Designing a nanobody against a bacterial flavodoxin-like domain-containing protein

Target sequence: MAKQILIVYFTWSGNTCKIANLIHKEIGGTIFEIQPEVPYPNSYNATVEQAKKEIQAGYKPPLKTKIDHIESYDIIFVGSPNWWSTIAPPVATFLSEYDLSGKTIVPFCTHGGGGKGRMIRDIVKLCPKSTILEEFVIYGSGAGDAQANVSQWLLKIGITQLKR

Starting nanobody, numbered sequentially: QVQLQESGGGLVQPGGSLRLSCAASGDISSLISVGWYRQSPGKQRELVATISDSGGAYHVYSVKGRFTISRENAKNAWYLQMNSLKPEDTGVYYCHALSFDGRRSWGQGTQVTVSS

This is the structural model for those sequences.
Amino acid sequence: MAKQILIVYFTWSGNTCKIANLIHKEIGGTIFEIQPEVPYPNSYNATVEQAKKEIQAGYKPPLKTKIDHIESYDIIFVGSPNWWSTIAPPVATFLSEYDLSGKTIVPFCTHGGGGKGRMIRDIVKLCPKSTILEEFVIYGSGAGDAQANVSQWLLKIGITQLKR
Amino acid sequence: QVQLQESGGGLVQPGGSLRLSCAASGDISSLISVGWYRQSPGKQRELVATISDSGGAYHVYSVKGRFTISRENAKNAWYLQMNSLKPEDTGVYYCHALSFDGRRSWGQGTQVTVSS
Repeated sequence: MAKQILIVYFTWSGNTCKIANLIHKEIGGTIFEIQPEVPYPNSYNATVEQAKKEIQAGYKPPLKTKIDHIESYDIIFVGSPNWWSTIAPPVATFLSEYDLSGKTIVPFCTHGGGGKGRMIRDIVKLCPKSTILEEFVIYGSGAGDAQANVSQWLLKIGITQLKR
Repeated sequence: QVQLQESGGGLVQPGGSLRLSCAASGDISSLISVGWYRQSPGKQRELVATISDSGGAYHVYSVKGRFTISRENAKNAWYLQMNSLKPEDTGVYYCHALSFDGRRSWGQGTQVTVSS
């Protein structure tokens, strides 16, 4: 049976959205944007400060919509920008809100220079009964090389084009 | 600190079988996911199979139905049963582990050569 793929991501500046779309273009599946019920501010500085407070407090903002039938997916790509060395709070909400036991989690991270930080550690803590494959990490939106980098990563982790 | 040691590689004919073993030592209580990668000549290191602490296994398409990953938690070991071997399975096989703190550990590699 063909593997059922879900691609979920949170994006503020669009970088993580671009990478999610490149993954979707290559392997298909269902793509879903994680959106907090109360959006982050438009201001960069305001968003940075709100994110700092939320992450320090362990706050998990409520999400705008839920995914129906999460149990039907086998492989779940989870995308986040690096915010204060970890996943953005709406991504933490998503990972806490569903039973992901037995699922394969495939992390991807966009960053402005801090790499992945402690993203994997925090995902492991939120998904202790999931299989976690090797993450994709890219600076910004990856400029002109992004598709090639995504393709090499998907090949490395054994996720070739999975037609539906 | 975790140390991983592979064994079981060798030269085998097409259609043959091998069983790779990985033994873990050191701070093994931190391992949550373990597996196997391989590096074929001229290629990057690629995932073959992985198995989580809860027993969920993932095999890449090229080996599905021929290779089976298994894990013996009591022995801190995991295995790759490789059946119906093909020349394209030739490469260095590395055992791999993901620790609770997000670190990934690698073995030294064991050579598998499938040739007439």

All structures and binding effects here were predicted by computation, so experiments might show otherwise.

1. Given R104K in CDR3, the variant was expected to bind less well than the incumbent, the starting design. Binder R104 had formed a salt bridge with target E135, packed against E134 and hydrogen-bonded to the L133 backbone. The variant could not be placed reliably on the target. Since lysine kept the charge, arginine's reach and multiple hydrogen-bond donors probably mattered too.

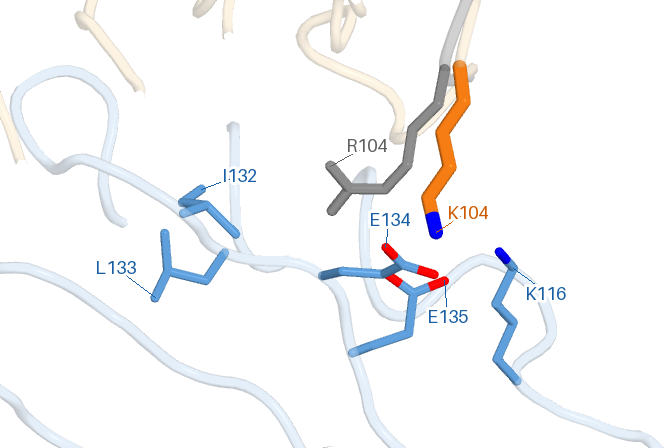
R104K overlaid on the earlier pose, with the old side chain gray, the new one orange and target residues, including L133, E134 and E135, blue. Here and below, any dashes link polar atoms that lie close in one sampled model; the text counts only contacts that most of the models share.

2. S52N and Y58F in CDR2, with R104Y, made for a worse predicted binder. Binder S52 had only grazed target S130 and T131, while Y58 had packed against target L133 and hydrogen-bonded to the G158 backbone. The changes removed that tyrosine's hydroxyl and the charge facing target E135, but no dependable pose showed the consequences.

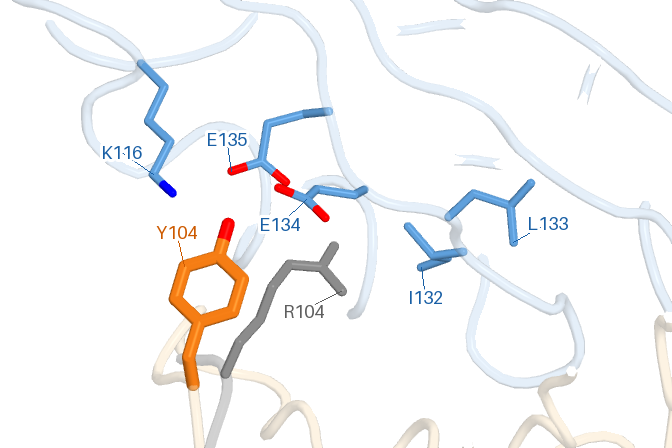
R104Y overlaid on the earlier pose, near target L133, E134 and E135.

3. As I read the prediction, Y58F with R104Y was a loss for binding. The pose was again uncertain. S52N was evidently not needed for a decline, and losing the arginine's salt bridge was a plausible cause, although this pair did not separate the two changes.

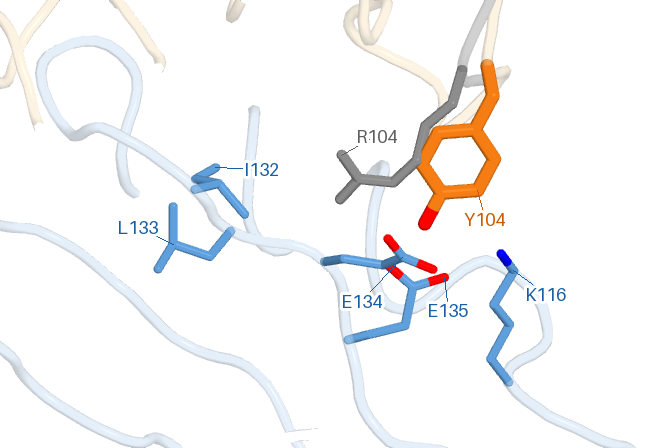
R104Y superimposed on the earlier pose, with target K116 and I132 to E135.

4. Judged against the incumbent, S52N, D101N and R104I diminished predicted binding. Binder D101, in CDR3, had lightly touched target R121. The variant thus neutralized two side chains that had lain near opposite charges on the target, which may have cost attraction, though its placement was too doubtful to tell.

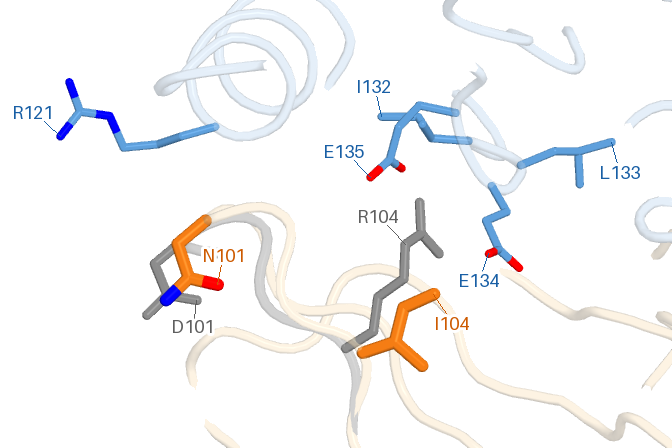
R104I and D101N on the earlier pose, near target R121, E134 and E135.

5. With T50P and G56L in CDR2 and L98Y in CDR3, the variant was expected to fall short of the incumbent. Binder T50 and G56 had skimmed target T131, while L98 had packed against target I132. No convincing complex emerged. Proline could have strained the backbone, or either larger side chain could have crowded the interface.

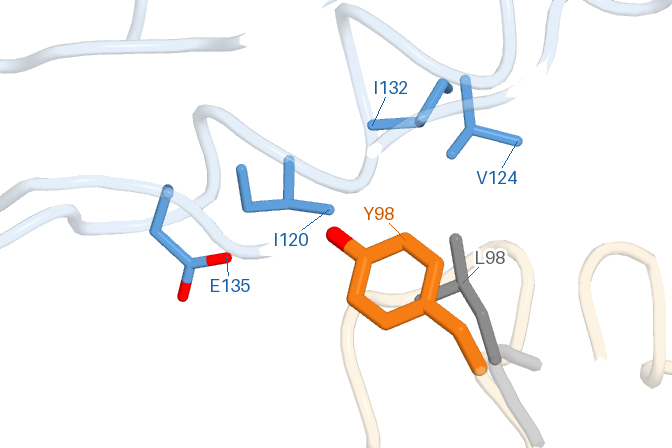
L98Y on the earlier pose, among target I120, V124, I132 and E135.

6. The computed verdict on L98I was a probable worsening of binding. Isoleucine kept leucine's size and hydrophobicity but branched closer to the backbone. This suggested that shape mattered against target I132, although the new contacts could not be established.

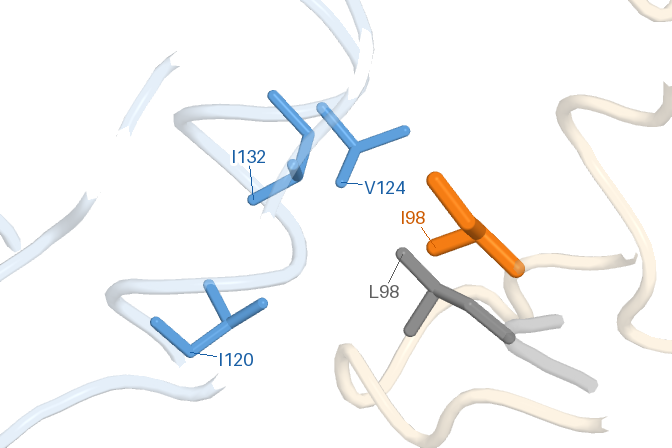
L98I beside target I120, V124 and I132.

7. In my reading, Y58F with F100M in CDR3 was a large predicted gain, and this variant became the incumbent. Binder F58 gave up the hydrogen bond to target G158 but packed against I75 and T104 as well as L133. Without the hydroxyl, the ring may have settled better into this mostly nonpolar patch. Binder M100 only brushed target R121 and V124, where F100 had packed against V124, and binder T50 gained packing with target T131. The contacts pointed toward F58, but neither change was tested alone.

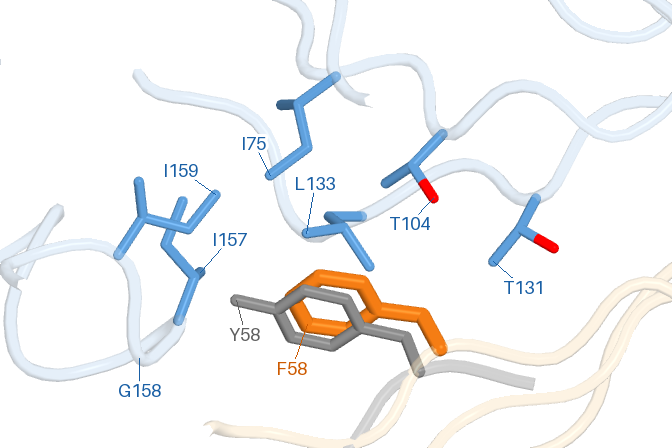
Y58F among target I75, T104, L133 and G158.

8. Relative to the new incumbent, D101E with R104L greatly diminished predicted binding. Glutamate preserved the negative charge near target R121, whereas leucine could supply neither the salt bridge to target E135 nor a side-chain hydrogen bond. R104L was therefore the likelier cause, though no trustworthy pose confirmed it.

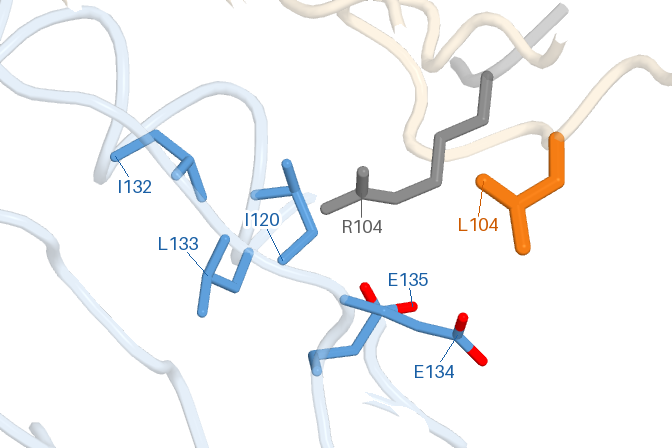
R104L near target L133, E134 and E135.

9. Given D101I, the variant was expected to trail the incumbent in binding. Both side chains made only glancing contact with target R121, so the contacts did not explain the decline. Aspartate may have offered a longer-range attraction to that arginine.

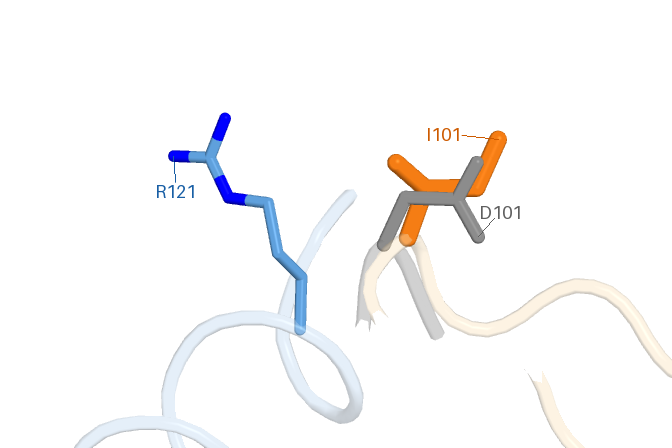
D101I beside target R121.

10. T50S with R104Y came out as a weaker binder in the prediction. Binder Y104 hydrogen-bonded to target E135 but lost the salt bridge, the E134 packing and the bond to the L133 backbone. Binder S50, a methyl group smaller, loosened its contact with target T131. Elsewhere, binder S33 and S54 gained hydrogen bonds to the backbones of target I132 and K129, respectively, and binder S52 packed against target T131. These additions apparently did not repay the losses.

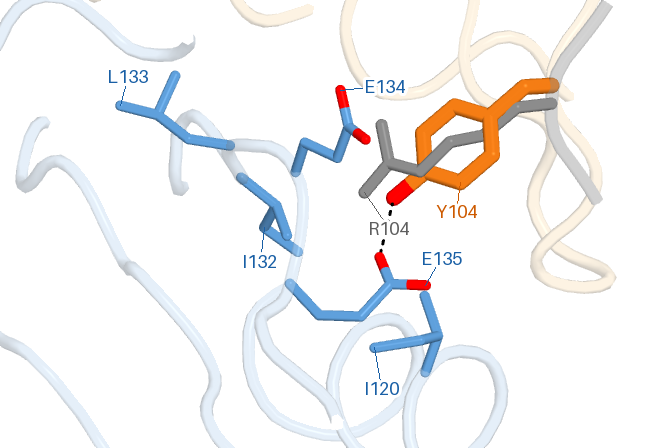
R104Y with target I120 and I132 to E135.

11. I took G102N, in CDR3, to be a large loss for predicted binding. Binder G102 had made marginal contact with target I120 and R121, and the variant found no reliable placement. Perhaps there was no room for a side chain, or the loop needed glycine's backbone freedom.

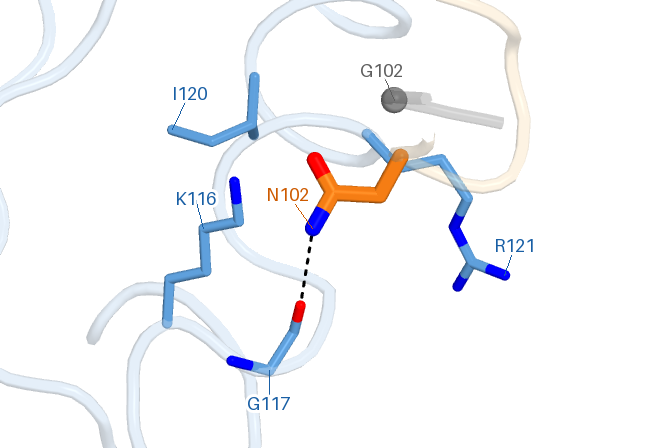
G102N near target K116, G117, I120 and R121.

12. Compared with the incumbent, S52D and D53S in CDR2, with R104L, conferred much poorer predicted binding. Binder S52 and D53 had been peripheral, the latter just reaching target P128. With the pose unresolved, I suspected the loss of R104's polar contacts, but could not exclude an effect of moving the CDR2 charge.

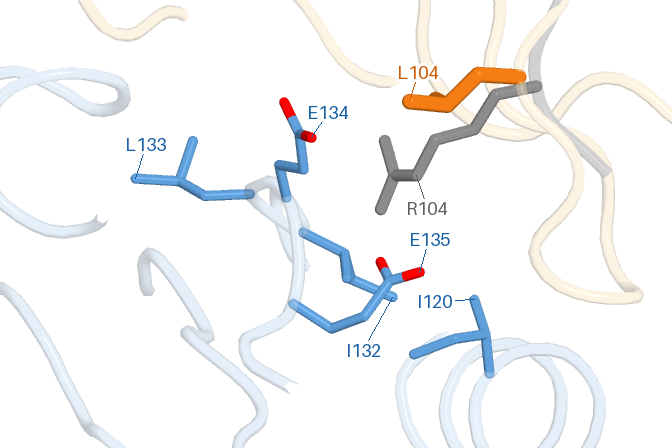
R104L overlaid on the earlier pose, beside target L133, E134 and E135.

13. With R104Y alone, the variant was expected to fall far short of the incumbent. A hydrogen bond to target E135 again replaced the arginine's contacts, and binder T50 lost its packing against target T131. A neutral ring seemed a poor partner for this acidic stretch. The milder decline in variant 10 suggested that T50S had partly cushioned the change.

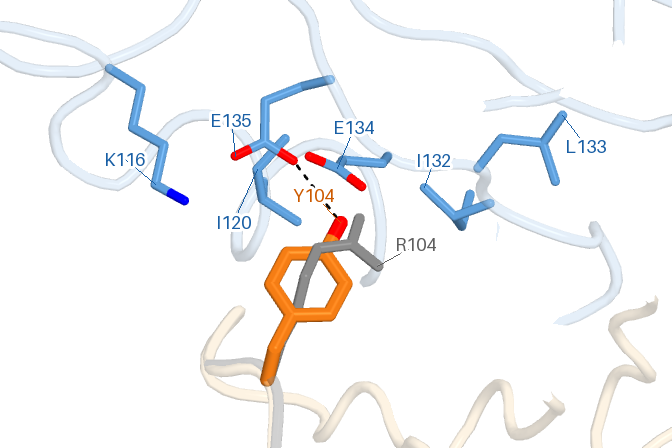
R104Y near target K116, L133, E134 and E135.

14. For D101N, the forecast was probably weaker binding. Asparagine grazed target R121 just as aspartate had, leaving no explanation in the contacts. Since both a similarly shaped amide and the earlier isoleucine fell short, the missing negative charge was the simplest inference.

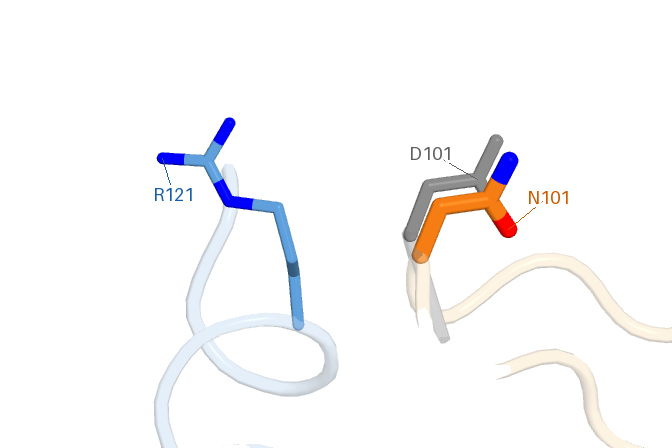
D101N beside target R121.

15. As I saw it, I32Y in CDR1 was a large gain for modelled binding, and it was carried forward. Binder I32 had packed against only target V124. Y32 kept that contact, added P128 and I132, and hydrogen-bonded to the backbones of C127 and S130. Tyrosine seemed to suit this site because its ring could cover nonpolar side chains while its hydroxyl reached the loop backbone. Binder framework residue E46 also gained packing against target K156, while binder T50 lost its packing with target T131.

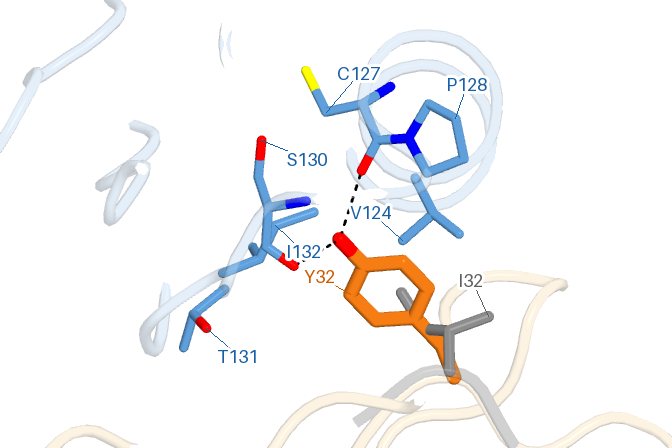
I32Y among target V124, C127, P128, S130 and I132.

16. Judged against that incumbent, T50S, S52T and R104N sharply reduced predicted binding. The CDR2 changes were conservative and affected residues in slight contact with target T131. Asparagine, short and neutral, could not reproduce the salt bridge to target E135. That was the likeliest explanation, although the changes came together and the binding geometry was uncertain.

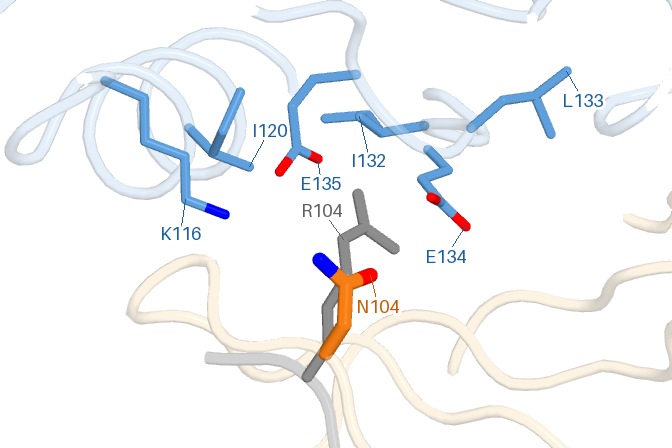
R104N near target L133, E134 and E135.

17. Given A57T in CDR2 and S99L and M100F in CDR3, the variant was expected to surpass the incumbent in binding, and it took its place. The restored binder F100 packed against target V124, which methionine had only brushed. Binder positions 57 and 99, previously without steady contacts, now lightly touched target T131 and V124, respectively. Binder R104 kept its salt bridge but lost its hydrogen bond to target L133 and its packing with E134. Better nonpolar coverage of V124 may have helped, but no single change could be credited.

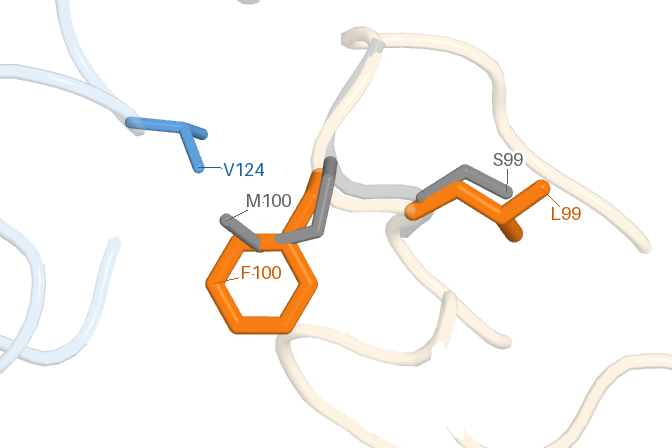
M100F and S99L beside target V124.

Variant 17 was the best design overall. It differed from the start by I32Y, A57T, Y58F and S99L, and was predicted to bind far better, with a confidently modelled interface.

Final sequence: QVQLQESGGGLVQPGGSLRLSCAASGDISSLYSVGWYRQSPGKQRELVATISDSGGTFHVYSVKGRFTISRENAKNAWYLQMNSLKPEDTGVYYCHALLFDGRRSWGQGTQVTVSS

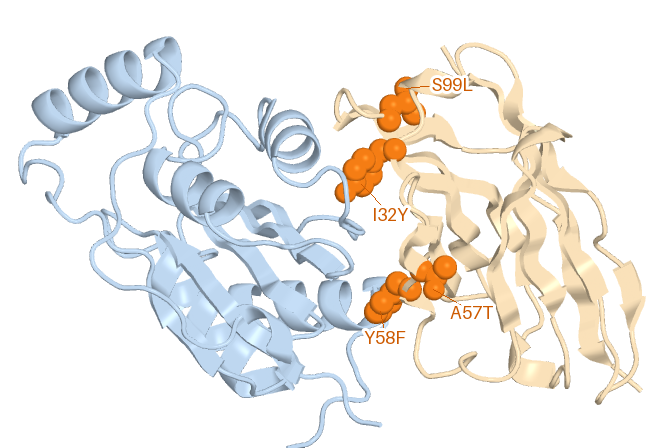
The final complex, with the target pale blue, the binder pale orange and side chains differing from the start as orange spheres.

The predictions favored a binder that covered the target's nonpolar patches with well-fitting side chains. The clearest case was tyrosine at binder position 32, which combined packing around target V124, P128 and I132 with backbone hydrogen bonds. Binder L98 lay against target I132, F58 against target T104, L133 and I159, and F100 against target V124, although support for the phenylalanines came only from combined changes. The binder's framework also carried contacts that were never varied, including Y37 with target E134, Q44 with target Q152 and K156, and L47 with target L133, K156 and I157.

The predictions also favored arginine at binder position 104, paired with target E135 despite the nearby positive charge of target K116. Every variant that replaced it fared worse, even with lysine. Aspartate at 101 and glycine at 102 were preferred although their contacts were faint. The changes to avoid were therefore replacing R104, neutralizing D101, enlarging G102 and reshaping L98.